Antibody substitutions at the surface of ISG20L2

The target is the exonuclease domain of human ISG20L2 (interferon-stimulated 20 kDa exonuclease-like 2). Its site is a stretch of strand and neighbouring loops, where hydrophobic side chains lie among acidic, basic and amide groups. The binder is an antibody Fv. All structures and outcomes here are model predictions, untested by experiment.

Target sequence: PRKMVAIDCEMVGTGPKGHVSSLARCSIVNYNGDVLYDEYILPPCHIVDYRTRWSGIRKQHMVNATPFKIARGQILKILTGKIVVGHAIHNDFKALQYFHPKSLTRDTSHIPPLNRKADCPENATMSLKHLTKKLLNRDIQVGKSGHSSVEDAQATMELYKLVEVEWEEHLARNPP

Starting design: VH: EVQLVESGGGLVQPGRSLRLSCTASGFTFDDHWMDWVRQAPGKGLEWVAEIRNMFNSHTTYYADSVKGRFTISRDDSKSIVYLQMNSLRTEDTALYYCARETFDSGYYFDYWGKGTTVTVSS VL: DIQMTQSPSSVSASVGDRVTITCRASQGIRTLLNWYQQKPGKAPKLLIYDASDLQSGVPSRFSGSGSGTDFTLTISSLQPEDFASYFCQQANSFPRTFGGGTKVEME

Predicted structure:
Amino acid sequence: PRKMVAIDCEMVGTGPKGHVSSLARCSIVNYNGDVLYDEYILPPCHIVDYRTRWSGIRKQHMVNATPFKIARGQILKILTGKIVVGHAIHNDFKALQYFHPKSLTRDTSHIPPLNRKADCPENATMSLKHLTKKLLNRDIQVGKSGHSSVEDAQATMELYKLVEVEWEEHLARNPP
Amino acid sequence: EVQLVESGGGLVQPGRSLRLSCTASGFTFDDHWMDWVRQAPGKGLEWVAEIRNMFNSHTTYYADSVKGRFTISRDDSKSIVYLQMNSLRTEDTALYYCARETFDSGYYFDYWGKGTTVTVSS
Amino acid sequence: DIQMTQSPSSVSASVGDRVTITCRASQGIRTLLNWYQQKPGKAPKLLIYDASDLQSGVPSRFSGSGSGTDFTLTISSLQPEDFASYFCQQANSFPRTFGGGTKVEME
């Protein structure tokens, strides 16, 4: 069977008025939630808005952060050949300037059986925080210090496990 | 080239202490968990202790037979794993291996050192 | 503790033979089962991880299968360098535990 990891990223604002999202932290966990990668990443562009309330990124985190090009290489080495699980994962791939094969990508924001378990409309895009509270009885992203990409990646993997058997069978019958 | 070189073994009396070291080279030490596994003469393999990497808080685990007597630690700046063995008993006599653990796809010991011998005898 | 029962404890075989070694866990361990080879006076060497994945550099004549409690290591055509002891090891739970070993020796 193919191996599986979960990923979550935090972004800061770059570009005009800080509206471009650039990768500033990435965490990857294995199937059991053990941390394979967790680095602060220095964007190649000037940071205009740290977005700290959501990202948890502060200026001191960037002082010794891994340059984007090096971090991207490290991350892609881990992802290659694996099923990659994320929440609204297209944003993570966009920030990585990389798009993982669709057949090996699982997005917990777009899995109808997962929404059904949460008593949500099958086509709705639900937040990670909401799904985690409803289905795992766990509060994540608590407090004012921003999100933890490790915590979020771990929650994403646990959510996927709730529907893993059903969804993998669905995808085998309905290749993307 | 991956290398794990254990040292610090020897002959000691029961109740005494030894400290084993395992010097790692040829790989990114900080990315791996490290374990000690021992093998008594003519016997099978027995897992002793594990220490995880910094991403996983350097959490430690021990076999019941050594808990409270042995302490595993690591120095990431020197790429060294230690096993402090206190209150040694004759049943601790074994060849002690340092092993590298990889956990991206399951959990497994993908490289082993040659081991260092500990003999606990009156 | 999860007990790993390995059988047979030894097998006499000739070059070219198919050799099958089994390993049974006292409770389910999913696919978190590894196989190691150990030659006299040497450290163990990883052959198979996660039940069926072949470690880099290990010949394709080695294969692993199983899930849950029952696992098998197969050597499809025994070679002279394959005479050794083989150990299974579960990684599902602490403590990590090994099977008692299987010695594959020349007939």

Numbering is sequential along each chain, and binder residues are marked heavy or light. Each step modifies the incumbent, the best design so far.

What happens with light D53S, which removes a negative charge from CDR-L2? The variant ranks far lower. Light Asp53 forms a salt bridge with target Lys3 in the starting design, whereas the serine variant cannot be placed reliably on the target. Loss of that attraction is a plausible cause, though there is no trustworthy structure to confirm it.

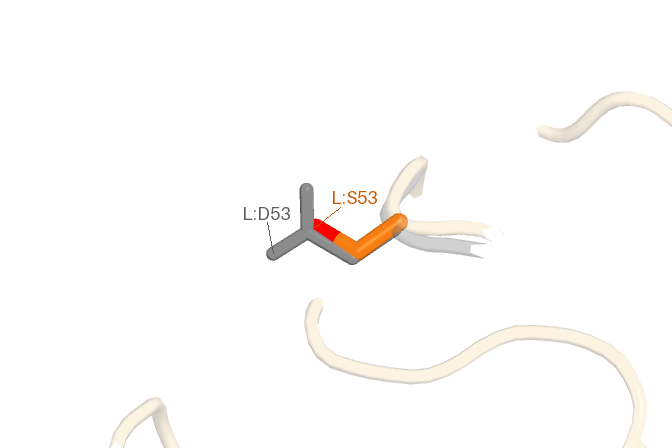
Light D53S, with the old binder overlaid on the new pose, the old side chain gray and the new one orange; target residues, blue in other close-ups, are too distant to draw. Each close-up shows one of several predicted models, with close polar atoms joined by dashes; the text counts only contacts that most of the models share.

How does heavy Y107F, which deletes a hydroxyl in CDR-H3, compare? Predicted affinity is far lower. Heavy Tyr107 hydrogen-bonds to target Asn30, Asn32 and Asp34 and rests against the latter two. Phenylalanine keeps the ring but yields no dependable pose, which suggests that this polar target loop needs the hydroxyl.

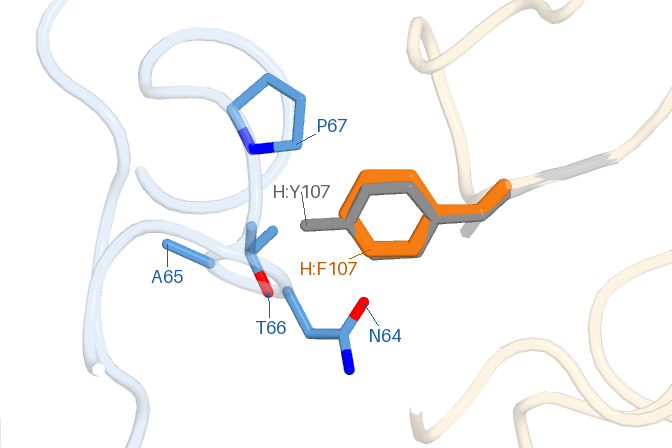
Heavy Y107F, with the old binder overlaid on the new pose beside target Asn64, Ala65, Thr66 and Pro67.

What follows from heavy N56H in CDR-H2? Computed binding goes down sharply, and the starting design remains the incumbent. Heavy Asn56 sits against target Val35 and hydrogen-bonds to its backbone. With histidine the binding mode is uncertain, perhaps because the larger ring cannot reproduce the amide's geometry.

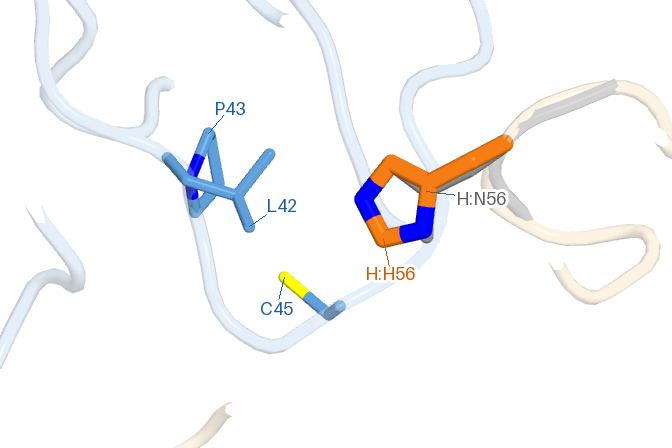
Heavy N56H, with the old binder overlaid on the new pose beside target Leu42, Pro43 and Cys45.

What does heavy D31H do in CDR-H1? It strongly outperforms the start in silico and becomes the incumbent. Heavy Asp31 has no stable contact, while histidine lies against target Tyr37 and hydrogen-bonds to target Glu39. Heavy Asn53 also gains a hydrogen bond to the backbone of target Val35.

Replacing a carboxylate with a ring that can donate a hydrogen bond probably suits this aromatic and acidic patch. The gain comes even though heavy Asp30 now approaches the like-charged target Glu39.

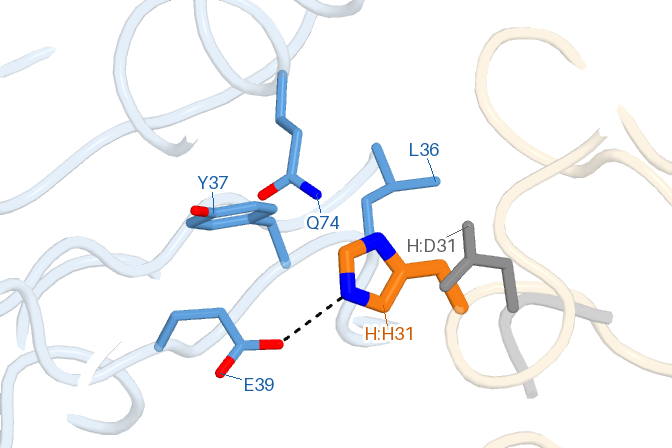
Heavy D31H with target Leu36, Tyr37, Glu39 and Gln74.

Where does heavy W33N + F55W rank? It is about level with the incumbent, which stays. In CDR-H1, asparagine gives up the contact between heavy Trp33 and target Asp34. In CDR-H2, heavy Trp55 covers target Val35 through Glu39 as phenylalanine does, adding a hydrogen bond to the backbone of target Asp38.

Elsewhere, heavy Arg52 settles against target Asp34 and light Asp53 pairs with target Arg2, but heavy His31 loses its bond to target Glu39. These gains and losses may roughly cancel.

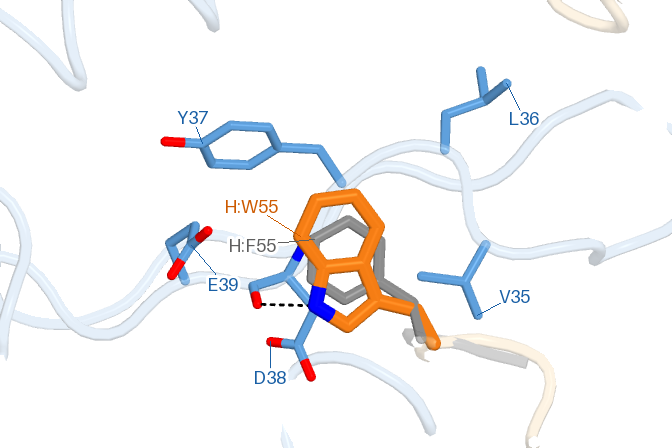
Heavy F55W with target Val35 through Glu39.

What is the effect of heavy H31I + light D53Y? The modelled interface deteriorates greatly. Heavy Ile31 meets target Ile78, abandoning histidine's contacts with target Tyr37 and Glu39. Light Tyr53 touches target Pro1, replacing an aspartate that has no persistent contact in this incumbent. Among other shifts, heavy Tyr107 loses its hydrogen bond to target Asn30. The new hydrophobic contacts seem a poor exchange, but both positions have proved sensitive alone, so either substitution could be responsible.

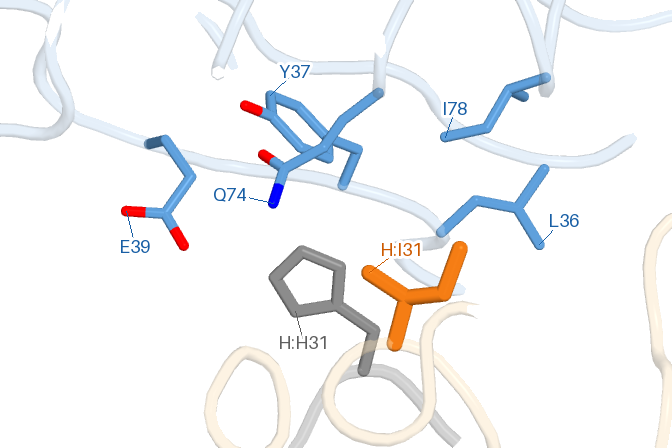
Heavy H31I with target Leu36, Tyr37, Glu39, Gln74 and Ile78.

How does heavy W33H + F55Y fare, with both positions staying aromatic? It underperforms by a wide margin in silico. In the incumbent, heavy Trp33 contacts target Asp34 and heavy Phe55 lies along the target strand. The variant has no reliable pose, so contacts cannot explain why this pair is so much more costly than asparagine and tryptophan at the same positions.

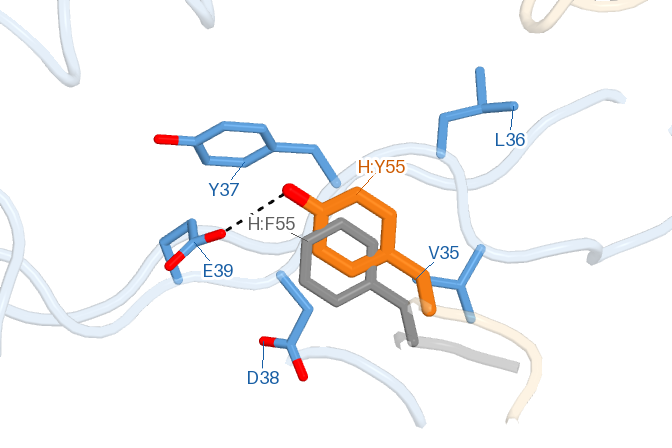
Heavy F55Y with target Val35 through Glu39.

What comes of heavy W33Y + T102W? Predicted affinity is higher, and both substitutions are carried forward. In CDR-H3, heavy Thr102 has no lasting contact, whereas tryptophan reaches target Leu36 on the strand and Ile78 on a helix. Heavy Tyr33 only grazes target Asp34, making less contact than the tryptophan it replaces, and heavy Asp30 is no longer close to target Glu39. Covering hydrophobic surface could help, as could easing repulsion, but this step does not separate the substitutions.

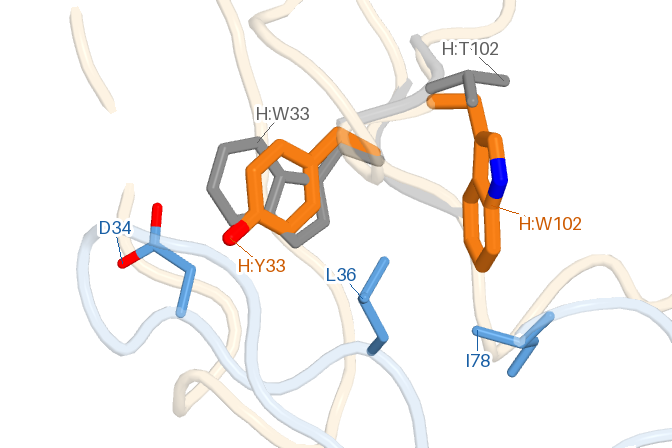
Heavy W33Y + T102W with target Asp34, Leu36 and Ile78.

What does heavy T28H + light R30T change? Computed binding is about the same, and neither is kept. Heavy Thr28 in CDR-H1 brushes target Gln74, and histidine turns this into a hydrogen bond. In CDR-L1, threonine loses the faint contact of light Arg30 with target Asn32. Heavy Trp102 also slips off target Ile78. The new bond may be offset by these losses, or simply be worth little at the edge of the site.

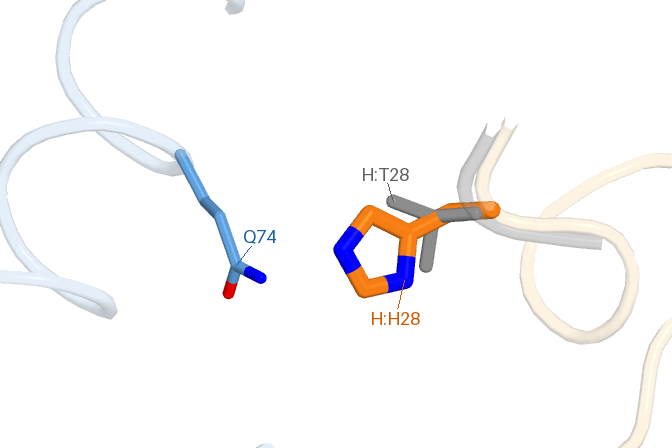
Heavy T28H with target Gln74.

How does the design respond to heavy M54W + F103T? It ranks far lower. Heavy Phe103 in CDR-H3 lies over target Asp34, Val35 and Leu36. Threonine keeps the backbone hydrogen bond to target Asn30 but none of that packing. Heavy Trp102 and Asp104 also leave target Leu36, and the former leaves target Ile78.

Heavy Trp54, replacing an unengaged methionine in CDR-H2, merely skims target Asp38 and Glu39. The loss of CDR-H3 packing is the likelier cause, although it is not isolated.

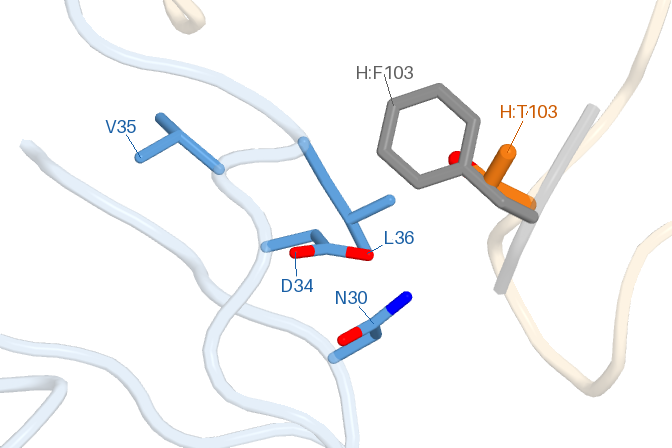
Heavy F103T with target Asn30, Asp34, Val35 and Leu36.

And what of heavy M54K + light L32Y? The modelled interface improves slightly, making this the incumbent. Neither original side chain holds a steady contact. Heavy Lys54 now forms a salt bridge with target Glu39, and light Tyr32 in CDR-L1 hydrogen-bonds to target Asn32. Each offers a complementary partner to a polar target group, and either or both may supply the small gain.

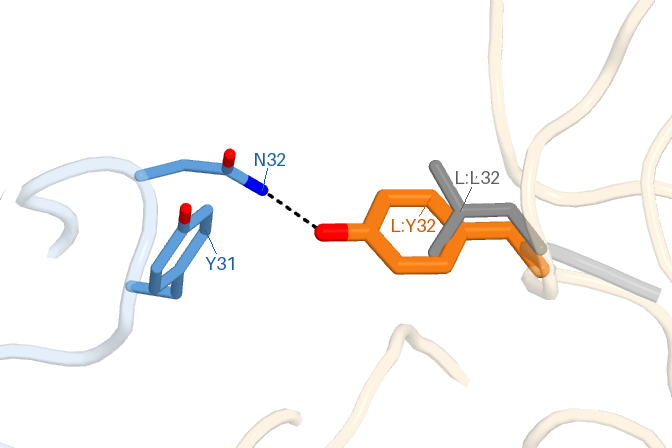
Light L32Y with target Tyr31 and Asn32.

What results from heavy F55R + N56Y? Predicted affinity is much lower. Heavy Arg55 forms a salt bridge with target Asp38, but it approaches the positive target Arg25 and retains only target Val35 from phenylalanine's broad packing. Heavy Tyr56 bonds to the backbone of target Gly33 as well as Val35, and shifts its packing from target Val35 to Asp34.

Meanwhile heavy His31 loses target Tyr37 and Glu39, and heavy Asn53 loses its bond to target Val35. The added polar contacts apparently cannot make up for a poorer fit along the strand.

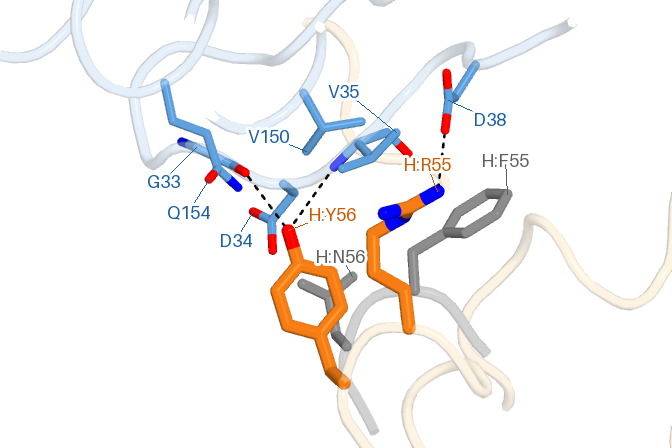
Heavy F55R + N56Y, with the old binder overlaid on the new pose near target Gly33, Asp34, Val35 and Asp38.

Where does heavy F103M + light R30Y land? It roughly ties with the incumbent and is not adopted. Heavy Met103 preserves the backbone bond to target Asn30 and the packing against target Leu36, while releasing target Asp34 and Val35. Light Tyr30 trades arginine's glancing contact with target Asn32 for packing against target Pro1, which light Thr31 and Tyr32 also reach. Methionine may retain enough hydrophobic reach where threonine does not, or the light chain may compensate.

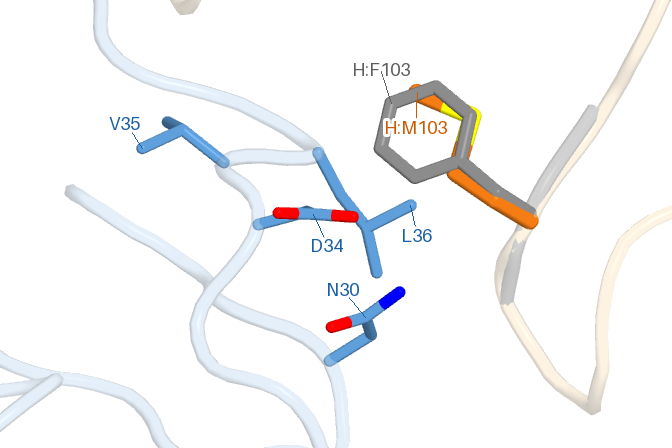
Heavy F103M with target Asn30, Asp34, Val35 and Leu36.

What happens when heavy W102L shortens this CDR-H3 side chain? Computed binding is essentially unchanged, so tryptophan stays. Leucine loses the contacts with target Leu36 and Ile78. Heavy Ser105 exchanges its contact with target Lys3 for a hydrogen bond to the backbone of target Arg2, which light Asp50 also touches. Either these shifts compensate, or the tryptophan's packing contributes less than its appearance suggests.

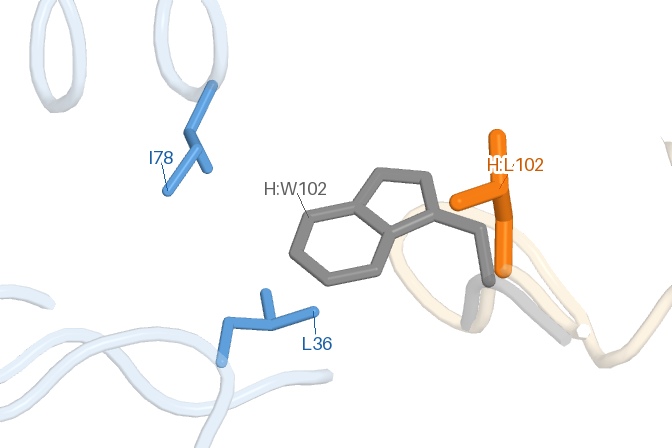
Heavy W102L with target Leu36 and Ile78.

The best design overall carries heavy D31H + W33Y + M54K + T102W together with light L32Y, and its predicted affinity is far higher than that of the start.

Final design: VH: EVQLVESGGGLVQPGRSLRLSCTASGFTFDHHYMDWVRQAPGKGLEWVAEIRNKFNSHTTYYADSVKGRFTISRDDSKSIVYLQMNSLRTEDTALYYCAREWFDSGYYFDYWGKGTTVTVSS VL: DIQMTQSPSSVSASVGDRVTITCRASQGIRTYLNWYQQKPGKAPKLLIYDASDLQSGVPSRFSGSGSGTDFTLTISSLQPEDFASYFCQQANSFPRTFGGGTKVEME

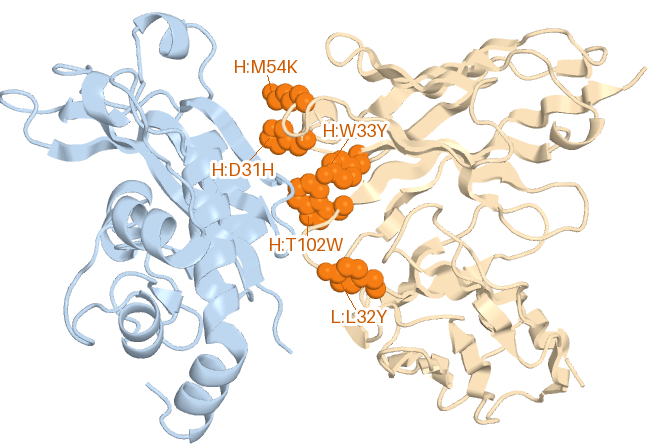
The whole final complex, with the target pale blue, the binder pale orange and side chains that differ from the start as orange spheres.

The predictions favor a binder that covers target Val35 through Glu39 with broad side chains while satisfying the polar groups nearby. Along this stretch, they favor histidine at heavy 31, the clearest single gain, phenylalanine or possibly tryptophan at heavy 55, and asparagine at heavy 56. Heavy 103 appears to need a sizeable hydrophobic side chain against target Leu36, and heavy 107 a tyrosine hydroxyl for target Asn30, Asn32 and Asp34.

Complementary charges surround this core: heavy Arg52 with target Asp34, heavy Lys54 with target Glu39, heavy Asp104 with target Lys82, and light Asp53 with target Lys3. Heavy 28, heavy 102 and light 30 look more permissive. The predictions argue against serine at light 53, phenylalanine at heavy 107 and histidine at heavy 56. On the weaker evidence of paired substitutions, they also discourage isoleucine at heavy 31, arginine or tyrosine at heavy 55, and a small polar residue at heavy 103.